# Side chains at the interface of a minibinder and an anti-sigma factor antagonist

The target, an anti-sigma factor antagonist from Ignavibacteriota (possibly a single domain of it): MEINEVKKDTYNLLNVNGRLDSTTAPEFEKALLNSIDAAKENLVNFKDLKYISSSGLRVLLVAAKKLSATGKKLTITAMQDHIKEVFDISGFTGLFNILPENPYEQ

The starting binder, 89 residues long: SRERRLQIYRNAFEMWLDFTDEELKEFLEENADTVKPGLRFFLENSIEASEEAEKIFKRIEGTEDIEELIKELRRLARVLLRRIERRSQ

Predicted complex (target, then binder):
Amino acid sequence: MEINEVKKDTYNLLNVNGRLDSTTAPEFEKALLNSIDAAKENLVNFKDLKYISSSGLRVLLVAAKKLSATGKKLTITAMQDHIKEVFDISGFTGLFNILPENPYEQ
Amino acid sequence: SRERRLQIYRNAFEMWLDFTDEELKEFLEENADTVKPGLRFFLENSIEASEEAEKIFKRIEGTEDIEELIKELRRLARVLLRRIERRSQ
Repeated sequence: MEINEVKKDTYNLLNVNGRLDSTTAPEFEKALLNSIDAAKENLVNFKDLKYISSSGLRVLLVAAKKLSATGKKLTITAMQDHIKEVFDISGFTGLFNILPENPYEQ
Repeated sequence: SRERRLQIYRNAFEMWLDFTDEELKEFLEENADTVKPGLRFFLENSIEASEEAEKIFKRIEGTEDIEELIKELRRLARVLLRRIERRSQ
């Protein structure tokens, strides 16, 4: 798993590549929770995410809860179809702003 | 592929068994209205559905109490995961 962080005046973006599972979820949690800024738009780009387990979903729930306290939602972008299907079946879609493309890439 | 699709189902249903009661309670208090229709669509369109799963889902649709809803969702997850394992062999 590889994580690239982009911090700008109006948004923070995490680009996540590879797999979110029980072995990688702690690194993802640290990066995501440290990047969240209630004064900005907060995005996670899953364009190159290949796999997500319950451990990865748990990190996203924690992040959604943290932002919900301020009335905001985390934005998840560019999920591949099989990743989006995990969200749909688990009921996670409603927790986030879901965008088919990342607005800040190219 | 069939193998990738079965893995998608495992990942989605394992959260009901892996999350704590408190995590599920927080999630369902705001998202039960999304979870129930999503499960109905899945059961109507998936070859992994069974008569037992449909009976459990019928109870889920009629359940308003969050703690009871958690119990029934976990029961459904166990049934669906066992069926997925049989079909992967």

The site on the target was mostly helical. One stretch ran from loop residue Tyr51 through Ser54, Leu57, Arg58 and Leu61 to Lys65. The other included His82, Glu85, Val86, Ile89, Ser90, Gly91, Phe92 and Leu95. The binder met them with its first three helices and adjoining loops, using residues numbered 42 or lower.

All structures and effects on binding were computed predictions, not measurements. A script made each mutant from the best binder so far, called the incumbent, and the two were then compared.

## Ile89 and the Leu61 patch

The F42L mutant was predicted to lose much of the starting binder's affinity. Phe42, in binder helix 3, had rested against the target's Ile89, and leucine still did, but binder Asn11 and Ala12 lost contact with target Val86. The larger ring may have helped hold helix 1 in position.

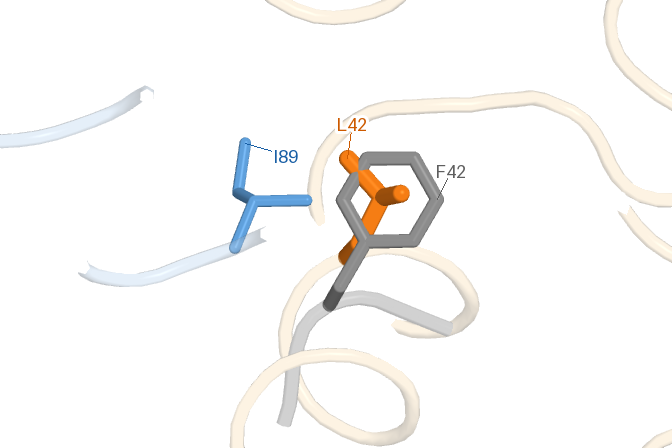
F42L beside target Ile89, with the old side chain gray, the new one orange and target residues blue. Dashes in these pictures mark polar contacts in a single prediction; the discussion ignores those that don't recur across predictions.

R4K+I8V+F19Y+L39F was likely to be very detrimental to binding. Phe19, in a binder loop, had touched the target's Ser54, Leu57, Arg58, Leu61 and Phe92. Tyrosine hydrogen-bonded to the backbone of Ser54 and Arg58 but left the three hydrophobic residues, perhaps because its hydroxyl was ill suited to burial. Lys4 gave up target His82, while Val8 and Phe39 behaved much like their predecessors. No single substitution could be blamed.

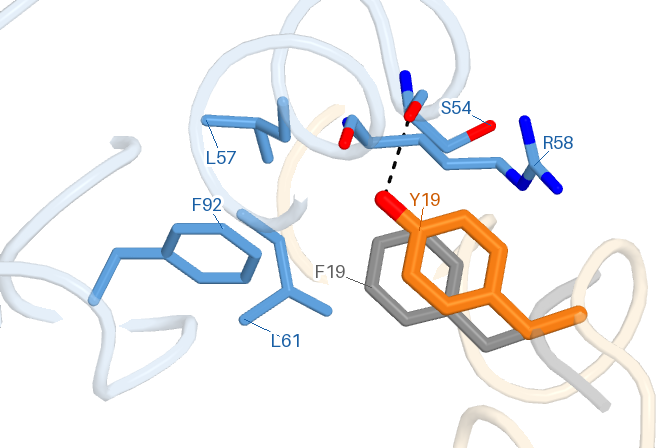
F19Y with target Ser54, Leu57, Arg58, Leu61 and Phe92.

W16F+E23D+E26A made predicted binding stronger, and this mutant became the incumbent. In binder helix 2, the shorter Asp23 preserved the salt bridge to target Arg58 and added contact with Leu61. Ala26 gave up a salt bridge to target Lys65 but still lay against it, suggesting that this charge pair was dispensable. Phe16, like the tryptophan before it, only grazed target Ser90. The gain belonged to the three together.

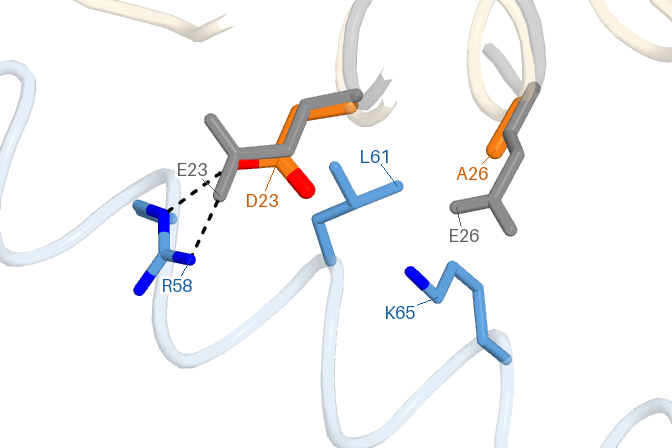
E23D and E26A with target Arg58, Leu61 and Lys65.

When the new incumbent took on F42L, its modelled engagement with the target was severely impaired. Leucine again reached target Ile89, and the losses again lay elsewhere, this time between binder Thr34 and target Gly91 and Gly94. The two results suggested that Phe42 supported the surrounding interface in a way that a smaller, branched side chain could not.

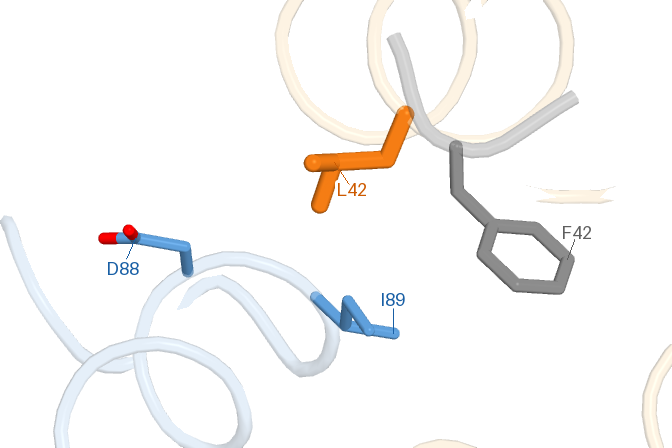
F42L with target Asp88 and Ile89.

## Helix 1 along His82, Val86 and Ser90

The R4K mutant was expected to keep roughly the incumbent's affinity, and was not adopted. Arg4 had leaned on the target's His82 and hydrogen-bonded to it, whereas lysine found no lasting partner. That contact apparently contributed little.

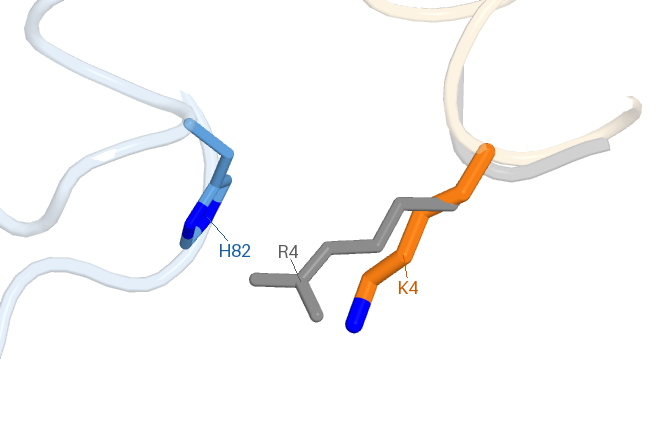
R4K beside target His82.

I8T+M15V+T34N+K71A was likely to be beneficial for binding, and all four substitutions were carried forward. In binder helix 1, Thr8 exchanged target His82 for Val86 while staying against Glu85. Val15 kept only Phe92 of methionine's three target partners, releasing Leu57 and Ser90, and binder Phe16 now settled against Ser90. Asn34 made only glancing contact with target Gly91 and Gly94, and binder position 71 had no steady contact before or after. Smaller side chains may have let helix 1 seat better, although the contacts did not establish this.

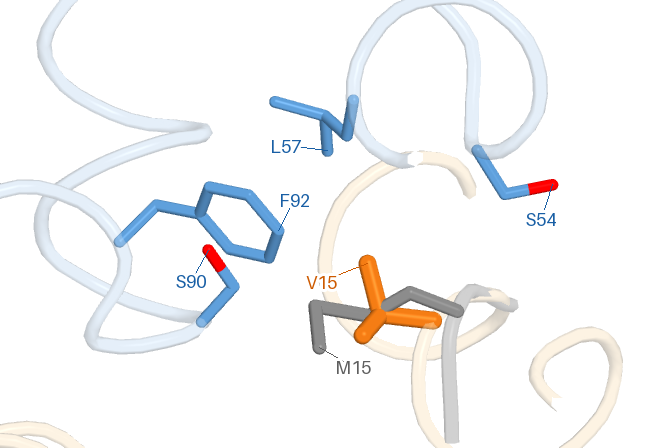
M15V with target Ser54, Leu57, Ser90 and Phe92.

R4K, repeated on this background, made predicted binding essentially no different, and the incumbent stayed. Lysine once more let go of target His82, reinforcing the inference that this edge of the site mattered little.

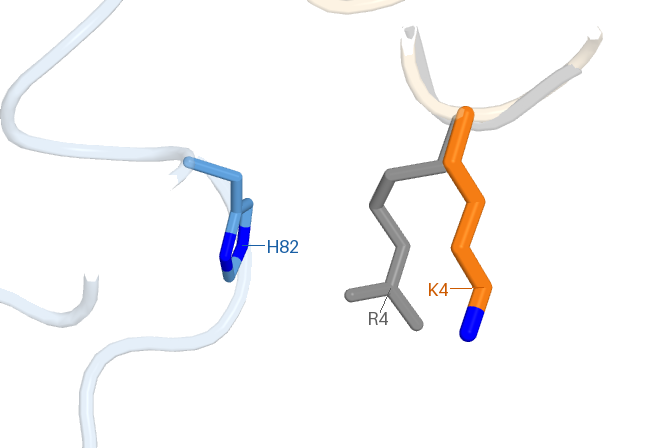
R4K and target His82.

With T8V+F16M+A26L+F42Y, engagement with the target was likely to be impaired. Val8 regained target His82 and Leu26 remained against Lys65, but Met16 drew back from Ser90 and Tyr42 only brushed Ile89. Binder Ala12 also lost target Val86, and Asp23 lost Leu61. A hydroxyl at position 42 may have disturbed a nonpolar fit, though the four effects could not be separated.

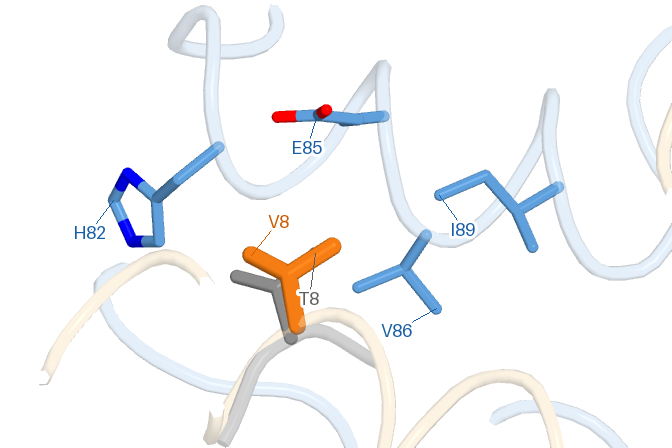
T8V with target His82, Glu85, Val86 and Ile89.

The F13L mutant was predicted to gain affinity and replaced the incumbent. Phe13, in binder helix 1, had pressed against the target's Ile89, whereas leucine hardly reached it. No new contact explained the gain. Binder Tyr9, Ala12 and Phe42 also surrounded Ile89, so a less bulky neighbour may have eased crowding.

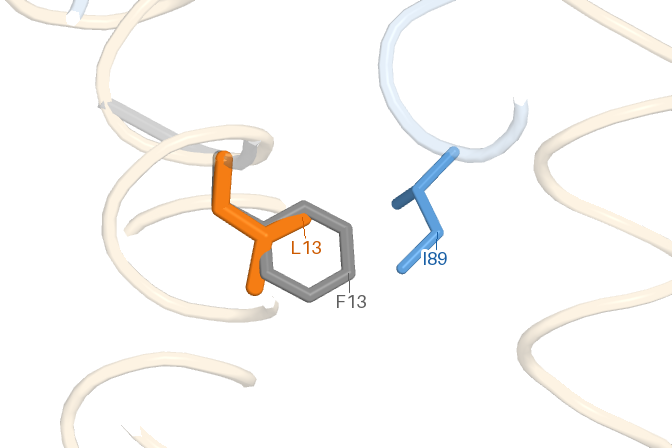
F13L beside target Ile89.

## Across the site from Tyr51 to Phe92

F19G+N34R+G38A+L39E was likely to be highly detrimental to binding, and no reliable bound arrangement emerged. Glycine removed the ring that had spanned the target's Leu57, Leu61 and Phe92, a plausible cause. However, the other three substitutions altered binder helix 3 where it skirted the target, and Glu39 introduced a charge near Ile89, so they may have contributed.

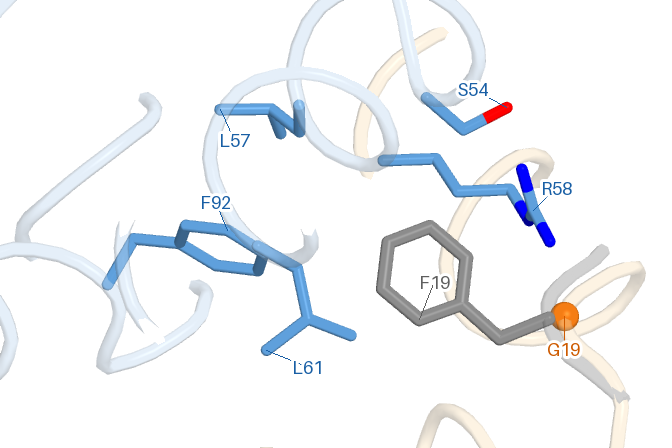
F19G laid onto the earlier design's pose, with target Ser54, Leu57, Arg58, Leu61 and Phe92.

N11T left computed binding about the same and was not retained. Binder Asn11 had hydrogen-bonded to both the target's Tyr51 and the backbone of Ile52. Threonine lost Tyr51 but kept the backbone bond, along with contacts to Ser53 and Val86. A small polar side chain able to reach that backbone seemed sufficient.

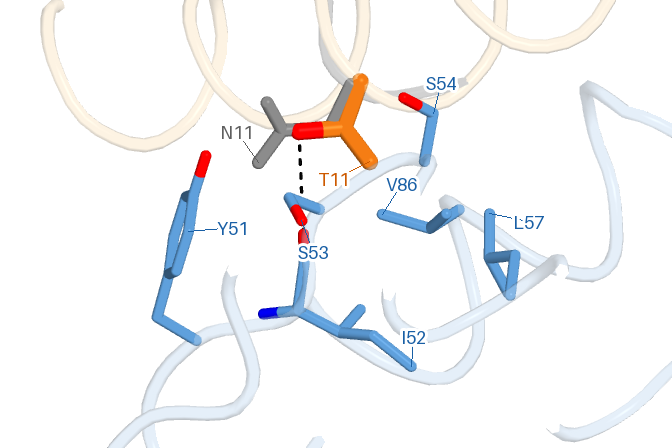
N11T with target Tyr51, Ile52, Ser53, Ser54, Leu57 and Val86.

On taking V15Q+D23W+F27V+F42I, the binder was expected to engage the target far less well, and its position could not be modelled with confidence. In the incumbent, Phe27 of helix 2 had covered the target's Leu61, Gly91, Phe92 and Leu95, a span probably beyond valine. Trp23 removed the charge that paired with target Arg58, Gln15 put a polar group where valine had met Phe92, and Ile42 replaced the ring beside Ile89. Any of these could have been costly.

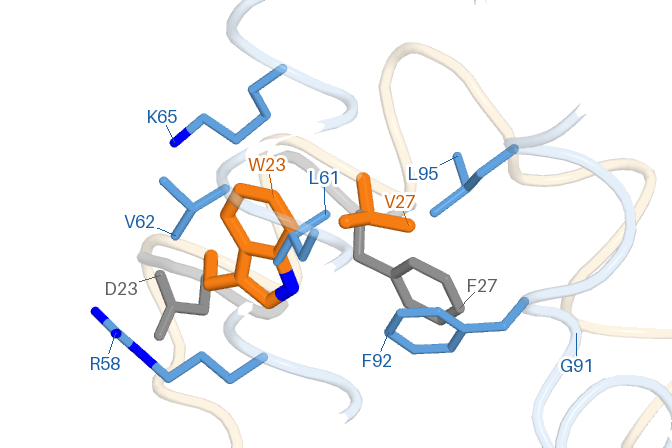
F27V and D23W laid onto the earlier design's pose, with target Arg58, Leu61, Val62, Lys65, Gly91, Phe92 and Leu95.

The R4I+F27K+N34D+F42M mutant was predicted to lose a great deal of affinity, again without a trustworthy placement. Lys27 would have brought a charge onto the target's hydrophobic Leu61, Phe92 and Leu95, and Met42 substituted a flexible chain for the ring at Ile89. These seemed likelier causes than the changes at the lightly engaged binder positions 4 and 34, but none was isolated.

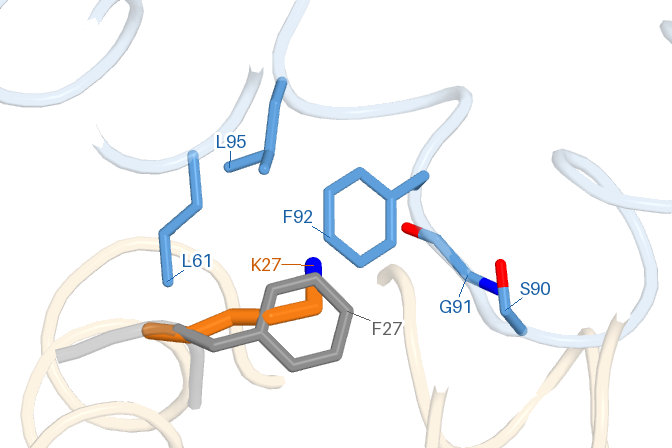
F27K laid onto the earlier design's pose, with target Leu61, Ser90, Gly91, Phe92 and Leu95.

## The loop at position 19 and the flanking helices

F19N alone was likely to be very detrimental to binding. Of the target residues that phenylalanine had touched, asparagine retained only Arg58, abandoning Ser54, Leu57, Leu61 and Phe92. Binder Asp23 also lost target Leu61, and Asn31 lost its hydrogen bond to the Gly91 backbone. This single substitution supported the view that the patch needed a large nonpolar group, consistent with the earlier tyrosine and glycine mutants.

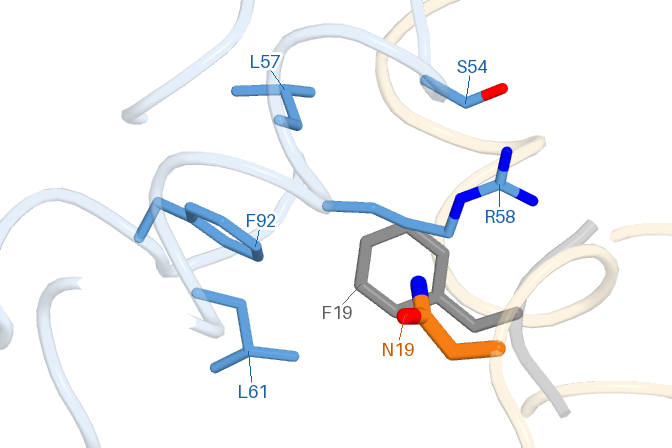
F19N with target Ser54, Leu57, Arg58, Leu61 and Phe92.

Q7N+N11D+A12V+F16W made predicted binding much weaker and left the binder's placement uncertain. Binder Ala12 had fitted against the target's Val86, Ile89 and Ser90, where valine may have been too bulky. Asp11 lacked a side-chain donor for the Ile52 backbone, Asn7 shortened the reach toward target Tyr51, and Trp16 restored bulk beside Ser90. Their separate costs remained unknown.

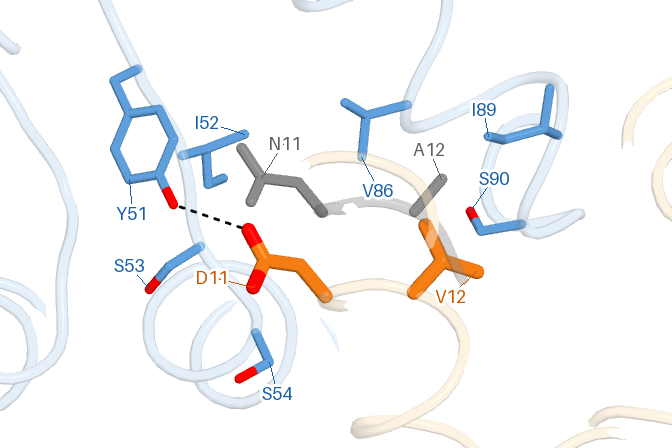
N11D and A12V laid onto the earlier design's pose, with target Tyr51, Ile52, Ser53, Ser54, Val86, Ile89 and Ser90.

With G38A, the binder's engagement was likely to be preserved, and the incumbent stood. Gly38, in binder helix 3, had lain just within reach of the target's Asp88 and Ile89. Alanine added only a faint touch on Gly91, with small rearrangements around binder Asp23 and Ala26. There appeared to be room for a methyl group but little reward for it.

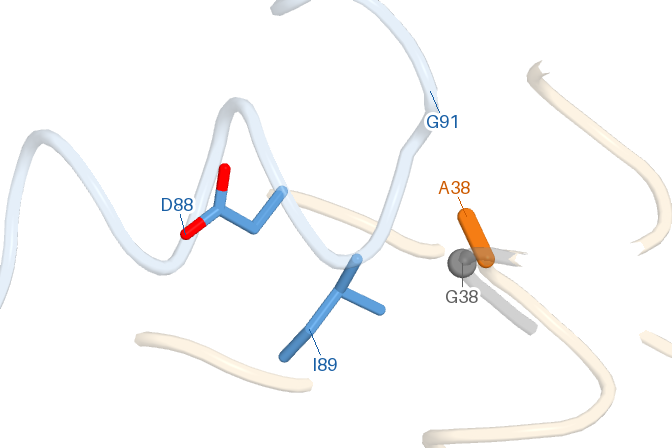
G38A with target Asp88, Ile89 and Gly91.

The T8M+D18L+F19D mutant was expected to lose much of the incumbent's affinity. Asp19 made no stable contact with the target, as might be expected of a carboxylate facing a hydrophobic patch. Leu18 forfeited aspartate's hydrogen bond to target Ser54 and lay against Arg58 instead, while Met8 traded Glu85 for His82. Binder Asn11 also lost its packing against Tyr51 and Val86. In light of F19N, losing the ring was probably a major cause.

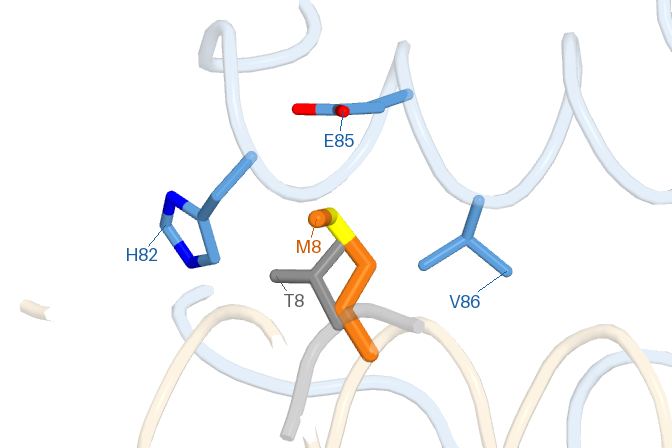
T8M with target His82, Glu85 and Val86.

## What the target favored

The best design carried I8T+F13L+M15V+W16F+E23D+E26A+T34N+K71A. It was predicted to bind far better than the starting binder, with a confidently modelled interface.

Its sequence: SRERRLQTYRNALEVFLDFTDEDLKAFLEENADNVKPGLRFFLENSIEASEEAEKIFKRIEGTEDIEELIAELRRLARVLLRRIERRSQ

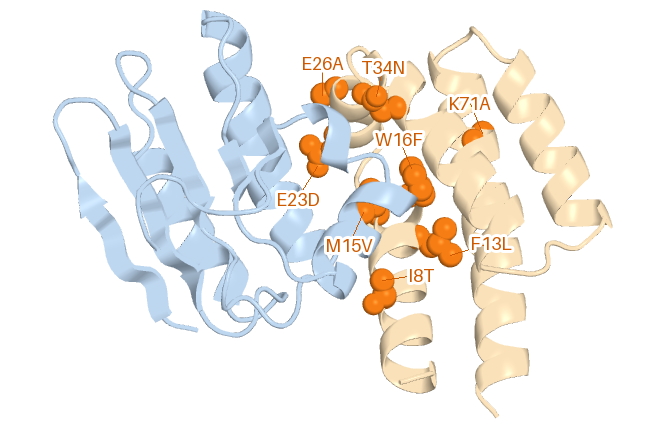
The whole final complex, with the target pale blue, the binder pale orange and the side chains that differ from the start as orange spheres.

The predictions favored phenylalanine at three binder positions. Phe19 covered the target's Leu57, Leu61 and Phe92, and Phe42 sat against Ile89, each supported by single substitutions. Phe27 lay over Leu61, Phe92 and Leu95, although it was only ever replaced in combination. Every mutant that made one of these positions smaller, more polar or charged was predicted to bind less well.

Along binder helix 1, the predictions favored modest bulk facing the target's Val86, Ile89, Ser90 and Phe92: Thr8, Ala12, Leu13, Val15 and Phe16, with only Leu13 tested alone. Around this core, the best design kept a small hydrogen-bond donor at position 11 for the target's Ile52 backbone, Asp18 for Ser54, Asp23 for Arg58 and Asn31 for the Gly91 backbone. Contacts with target His82 and Tyr51, and the salt bridge to Lys65, appeared expendable. The predictions argued against trading the three rings for polar contacts and, less firmly, against crowding the surface around Ile89.